Minibinder mutations against a Moraxella surface-adhesin protein E-like domain-containing protein

Target sequence: MKKLMLASLLLISSQMTMAADWALVGTGMAGKKISIDNDSIQGYYFNGYDKDKYYVTAWVKYNYPKLQTIPSGKSKGKKYKEDRSFWYADCLNNKHNIGEIHYYSVSGAVVHSEKYYVSTSSSDSWERIIPDTVGEKITERMCAIYQLKQSYKK

Starting minibinder, 65 residues: DRERREREQHNRETQEEIEALEELLEFVENFLGSRGLDPKISARLEAIAQRLKRRLKRLKENDPP

Predicted starting complex, target first:
Amino acid sequence: MKKLMLASLLLISSQMTMAADWALVGTGMAGKKISIDNDSIQGYYFNGYDKDKYYVTAWVKYNYPKLQTIPSGKSKGKKYKEDRSFWYADCLNNKHNIGEIHYYSVSGAVVHSEKYYVSTSSSDSWERIIPDTVGEKITERMCAIYQLKQSYKK
Amino acid sequence: DRERREREQHNRETQEEIEALEELLEFVENFLGSRGLDPKISARLEAIAQRLKRRLKRLKENDPP
Repeated sequence: MKKLMLASLLLISSQMTMAADWALVGTGMAGKKISIDNDSIQGYYFNGYDKDKYYVTAWVKYNYPKLQTIPSGKSKGKKYKEDRSFWYADCLNNKHNIGEIHYYSVSGAVVHSEKYYVSTSSSDSWERIIPDTVGEKITERMCAIYQLKQSYKK
Repeated sequence: DRERREREQHNRETQEEIEALEELLEFVENFLGSRGLDPKISARLEAIAQRLKRRLKRLKENDPP
């Protein structure tokens, strides 16, 4: 009985190894906490023939110290305390864009979502990373962690 | 009193950010000391190390205790 239960627990644990790895990037005004999911950091080529032209994606999480309210649209009035956004960074050209934002209630339910077009053929239409902004902190972390991951791969 | 607690919380959070960046910078610099490193990878990691150093300098200057 104990050996069978232990084997079952090990199998369940192995299936759950895909958990996010949220790491602190920084804090914003009024105690807003900014985190990046290290396990979500991935790289892609804009052009399959030029491997020096790549972008990095990652999930970014904002945790608010105070309850927030969706201000307009179909979800107006819904409450959230966390949002998660899907970031694109061109580390070589210092560009970024956000492709998705999902807003979470305190119970962990998604109460609102936004989706934006992001070109993956080039970063020409992406936003320039502005110095001394949250965007710079986030993209610096994305680019550093991606490069470290690639370095350990050889 | 509330303002003091908020200032102290902010200082702790800034220190956590500094420590996370210092740990990341240490990993980057340790890897740069590796043998057989691809020159493109080395150049990218050196650029990253310089960006992290500038970020750390700004954090330490812009939020003194």

The site on this Moraxella protein had two main parts. One was a strand surface comprising Leu24 to Thr27, Gly31 and Lys33. The other was a helix, charged at one end (Glu136, Lys137, Glu140, Arg141) and lined with nonpolar and neutral polar side chains from Cys143 to Tyr152. Target loops added Asp52 and Asp132. Each candidate was made from the current lead, the best version of the two-helix binder up to that point. All structures and outcomes came from computation, with nothing measured by experiment.

1. Computationally, the binder carrying F31M/I48Y bound less favorably than the starting design. The mutations replaced an aromatic ring in helix 1 with a flexible chain and put a larger, more polar residue in helix 2. Neither binder could be placed reliably on the target, so contacts did not explain the result.

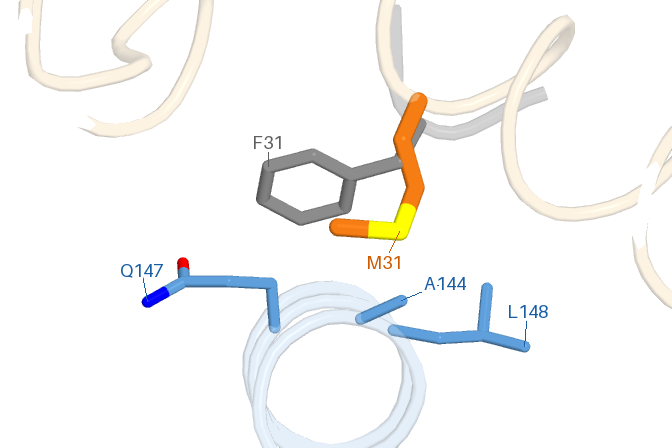
F31M near target Ala144, Gln147 and Leu148, with the old binder laid onto the new pose (old side chain gray, new orange, target residues blue). Dashes in these pictures mark polar contacts in a single prediction; the discussion ignores those that don't recur across predictions.

2. Adding E17L/R51N was predicted to weaken binding. It removed an acid from helix 1 and a base from helix 2. The binding position remained uncertain, and the two effects could not be separated.

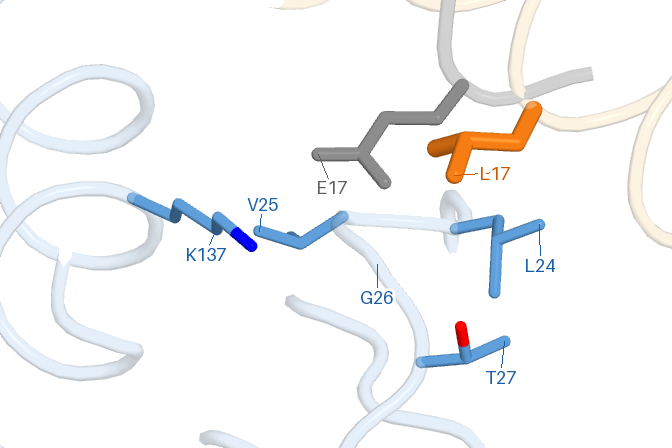
E17L beside target Leu24 to Thr27 and Lys137.

3. The R58E variant seemed, in the model, to bind less strongly than the starting design, which stayed the lead. Reversing this helix 2 charge might have been unfavorable near the target's acids, but there was no dependable structure to show it.

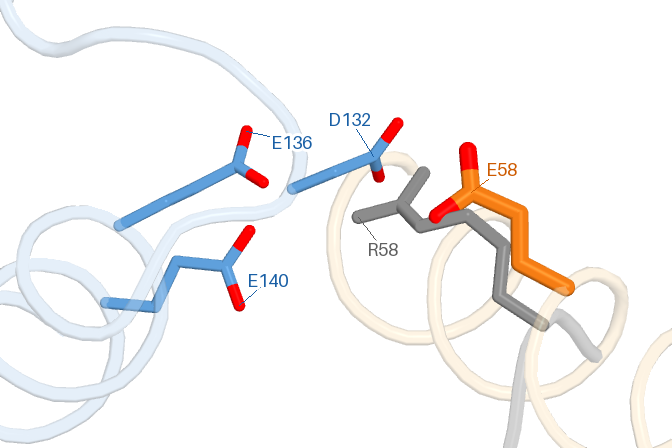
R58E with target Asp132, Glu136 and Glu140.

4. Next came E17D/F27I, which improved predicted binding and became the current lead. The binder now had a well-defined position. In helix 1, Asp17 lay against target Gly26, hydrogen-bonded to the backbone of target Thr27 and formed a salt bridge with target Lys137, while binder Ile27 only grazed target Leu148. The contacts suggested that the shorter acid suited the strand, although neither mutation was tested alone.

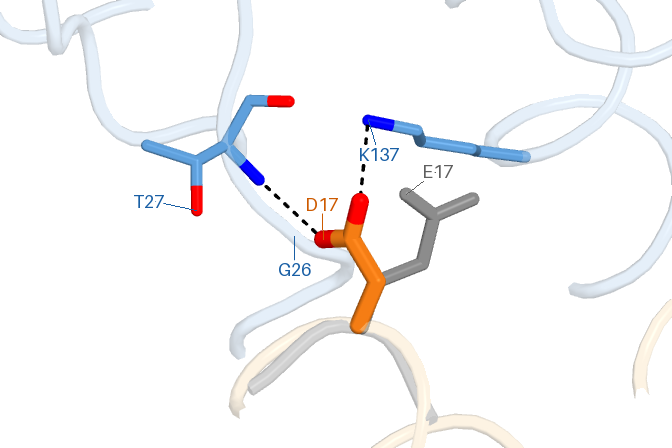
E17D with target Gly26, Thr27 and Lys137, the old binder superimposed on the new pose.

5. The E13L/E16L/I27L mutations boosted predicted affinity and were carried forward. In helix 1, Leu13 kept the contact Glu13 had made with target Thr27 and also reached target Gly31. Position 16 traded a salt bridge with target Lys33 for packing against target Leu24, Thr27 and Lys33. Binder Leu27 brushed target Ile145 and Leu148, and binder Glu23 gained a salt bridge with target Arg141. Nonpolar cover over the strands plausibly outweighed the lost ion pair, but credit belonged to the set.

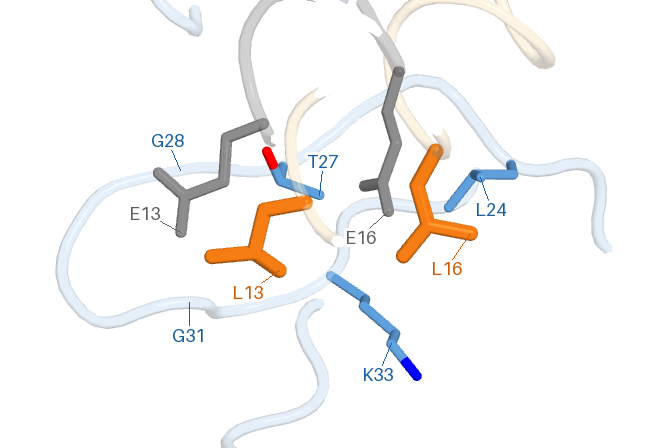
E13L and E16L over target Leu24, Thr27, Gly28, Gly31 and Lys33.

6. In the calculations, the binder carrying L24D bound far less favorably than the current lead. The binder's Leu24, in helix 1, had nestled against Arg141, Ala144 and Ile145 of the target helix; with aspartate there, no reliable complex emerged. Burying a short, charged side chain on this largely nonpolar patch probably cost more than the nearby arginine could repay.

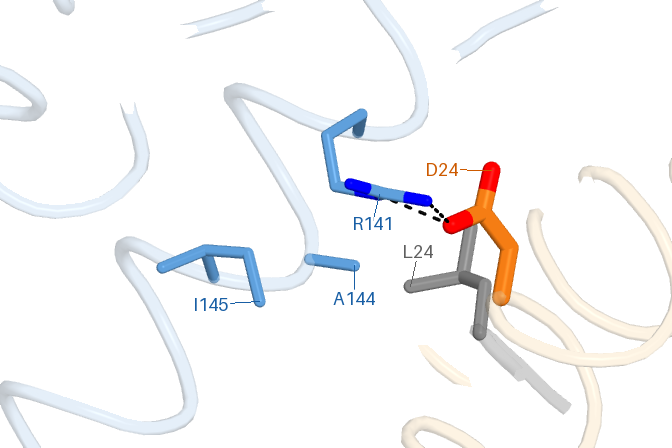
L24D facing target Arg141, Ala144 and Ile145.

7. Adding D17N/E23D was expected to make binding much weaker. Binder Asn17 still hydrogen-bonded to target Thr27, but the salt bridge to target Lys137 became a hydrogen bond. The shorter Asp23, also in helix 1, lost the pairing with target Arg141. Losing two ion pairs was a likely cause, despite a new contact between binder Ile48 and target Cys143.

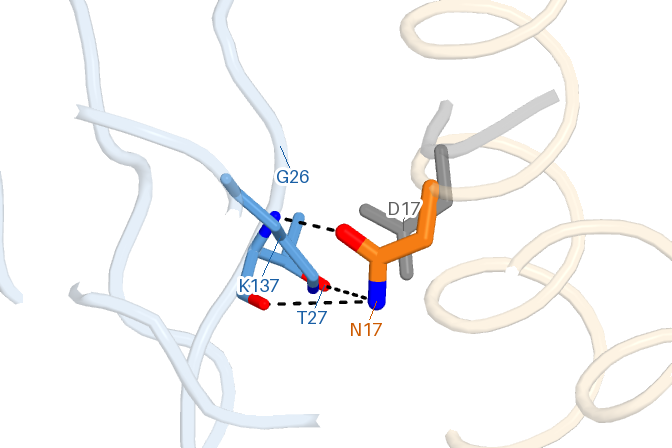
D17N with target Gly26, Thr27 and Lys137.

8. The modelled R55D variant appeared to bind less strongly than the current lead. Arg55 in helix 2 had formed a salt bridge with target Glu140, whereas aspartate set a negative charge close to that same acid. Attraction had presumably turned into repulsion.

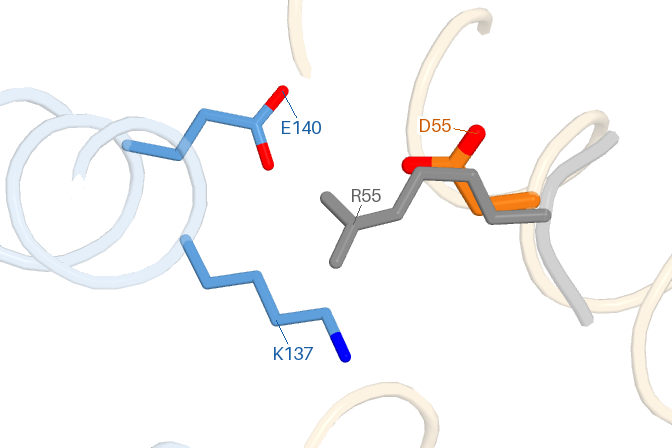
R55D near target Lys137 and Glu140.

9. The next candidate, R58Q, left computed binding about the same and was not kept. Glutamine gave up the salt bridge from helix 2 to target Asp132, while binder Leu45 picked up a contact with target Ala144. The bridge seemed to be worth little, as is common for ion pairs exposed to water.

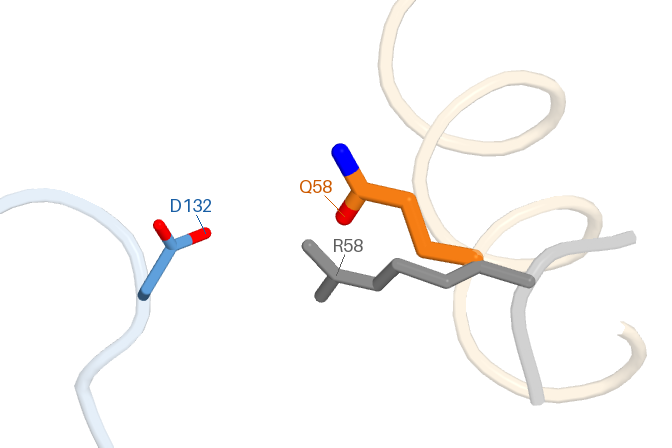
R58Q and target Asp132.

10. The L16F/L27E/I41V mutations severely compromised predicted affinity. Binder Phe16 touched only target Thr27, where leucine had also reached target Leu24 and Lys33. Binder Glu27 pressed a charged side chain against target Leu148, and Val41 in helix 2, like the isoleucine before it, skimmed target Gln147 and Ser151. Binder Leu13, Ala20 and Glu23 lost their respective contacts with target Gly31, Leu24 and Arg141. The rigid ring or the new charge may have unseated helix 1, but neither was isolated.

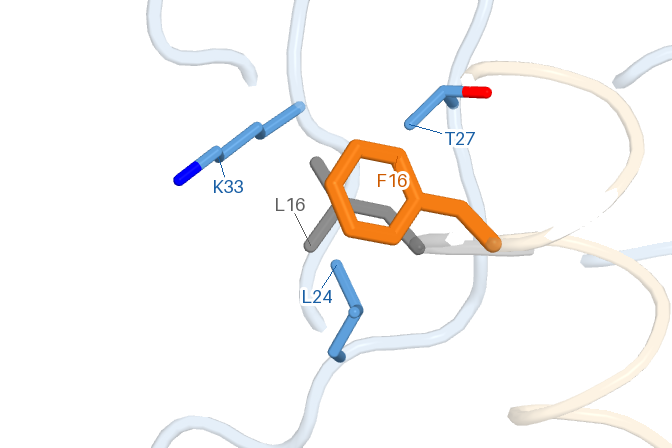
L16F beside target Leu24, Thr27 and Lys33.

11. By computation, the binder carrying E23Y/L27M/L45E compared very unfavorably with the current lead. It could no longer be positioned with confidence. In the lead, Glu23 had paired with target Arg141, Leu27 had made only glancing contacts, and Leu45 in helix 2 had rested on target Gln147 and Leu148. An acid facing that target leucine was a plausible culprit, as was the lost salt bridge.

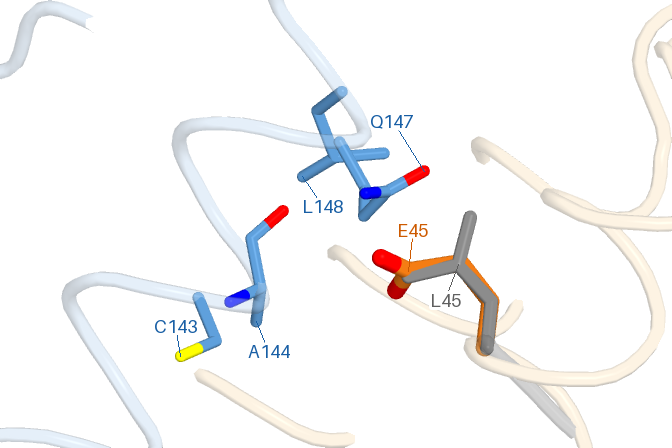
L45E with target Cys143, Ala144, Gln147 and Leu148, the variant laid onto the earlier design's pose.

12. Adding R58N was predicted to make little difference to binding, and the lead stayed as it was. Asparagine also dropped the salt bridge to target Asp132 and found no lasting partner. Two neutral replacements thus suggested that binder Arg58 was dispensable, although an acid there had hurt the starting design.

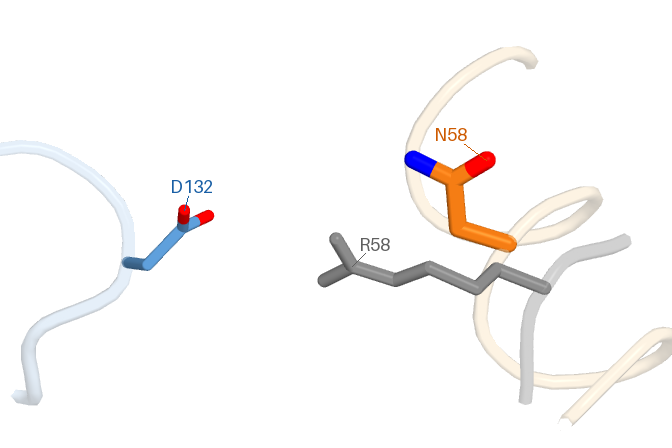
R58N and target Asp132.

13. The R44F variant seemed, as modelled, to bind more strongly than the current lead, and replaced it. Arg44 in helix 2 had scarcely reached target Gln147, while the phenyl ring settled against target Cys91, Cys143 and Gln147. Binder Leu45 gained a contact with target Ala144, and binder Asp17 lost its salt bridge to target Lys137. Aromatic rings sit well against sulfur-containing side chains, so the new packing probably drove the gain.

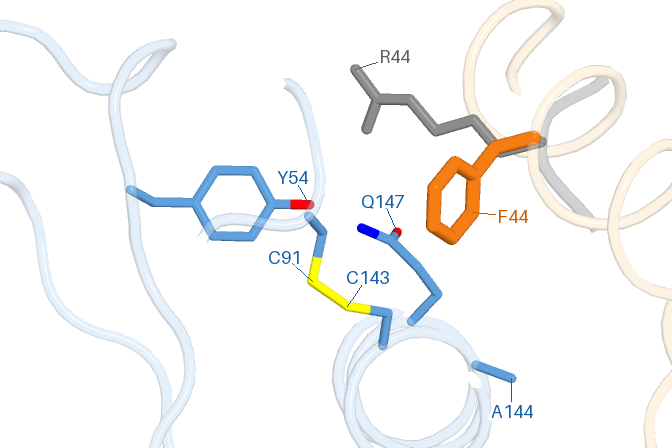
R44F among target Tyr54, Cys91, Cys143, Ala144 and Gln147.

14. Then came D17N alone, which greatly worsened predicted binding. Asparagine kept the hydrogen bonds to target Thr27 and added packing against target Gly26, while binder Leu24 lost touch with target Ile145. Since the two side chains are nearly the same size, the result pointed to the negative charge. The lead already lacked the bridge to target Lys137, however, so the contacts did not fully explain the loss; longer-range attraction was one possibility.

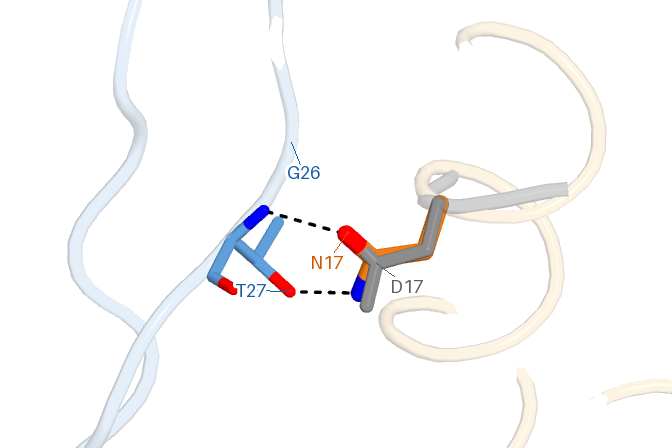
D17N against target Gly26 and Thr27.

15. The K53Q mutation left predicted affinity essentially unchanged and was not adopted. Neither lysine nor glutamine at this helix 2 position made a persistent contact with the target, which probably explained the tolerance.

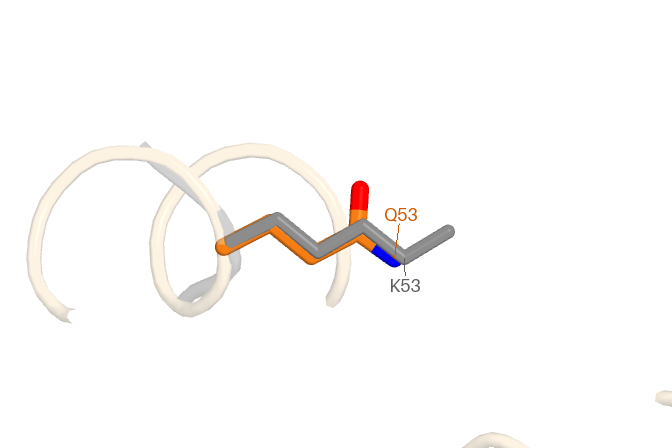
K53Q, with no target residue near enough to be drawn.

16. Computationally, the binder carrying F31Q bound more favorably than the current lead, and the mutation was kept. Phe31 in helix 1 had leaned on target Leu148 and Ser151. Glutamine preserved both contacts, reached target Tyr152, and hydrogen-bonded to the backbone and side chain of Ser151. Packing shifted elsewhere: binder Leu24 gained target Ala144 and binder Ile41 gained target Gln150 and Ser151, while binder Leu45 and Ile48 left Ala144, and Leu45 also left target Gln147. The amide likely suited this end of the target helix because it could both pack and satisfy polar groups.

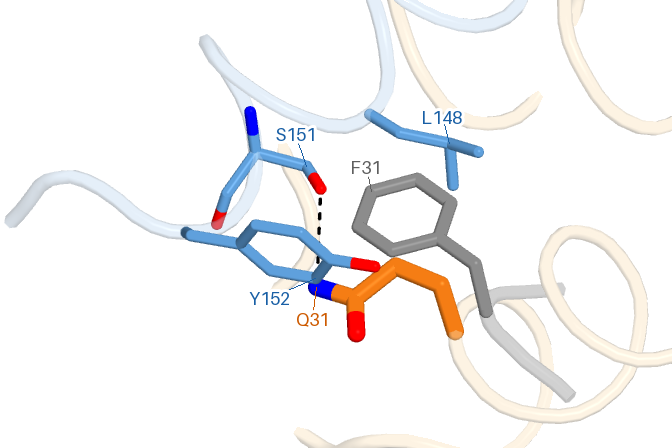
F31Q with target Leu148, Ser151 and Tyr152.

The best design was candidate 16, which differed from the start by E13L/E16L/E17D/F27L/F31Q/R44F. It was predicted to bind far better than the starting binder, through a confidently modelled interface.

Final sequence: DRERREREQHNRLTQLDIEALEELLELVENQLGSRGLDPKISAFLEAIAQRLKRRLKRLKENDPP

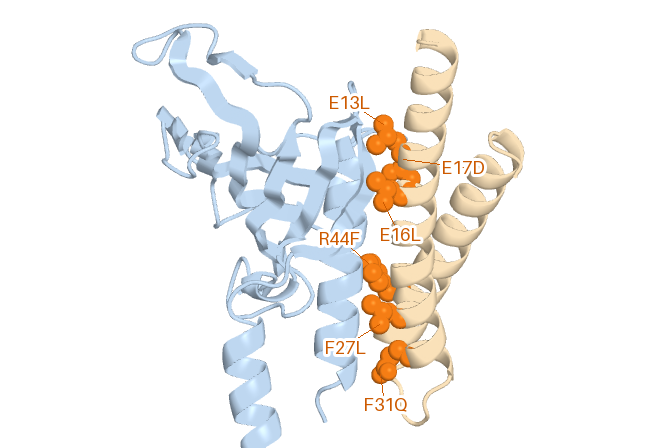
The whole final complex, with the target pale blue, the binder pale orange and side chains that differ from the start as orange spheres.

Along the target strands, the predictions favored leucines at binder positions 13 and 16, introduced together, and an aspartate at 17 hydrogen-bonding to target Thr27. Binder Ala20, never varied, sat against target Leu24 and Val25. Along the target helix, they favored leucine at binder position 24, phenylalanine at 44 against target Cys143 and Gln147, and glutamine at 31 to pair with target Ser151, with binder Leu37, Ile41 and Leu45 packing alongside. A positive charge was preferred at 55, opposite target Glu136 and Glu140. Binder Arg51 and Lys40 also formed salt bridges, with target Glu140 and Asp52 respectively, though neither was tested alone.

The clearest things to avoid, by prediction, were asparagine at binder position 17 and aspartate at 24 or 55. Phenylalanine at 16, acids at 27 or 45, and replacements for Glu23 appeared only in combinations that fared badly, so they remained suspects. Positions 53 and 58 accepted neutral amides with little predicted effect.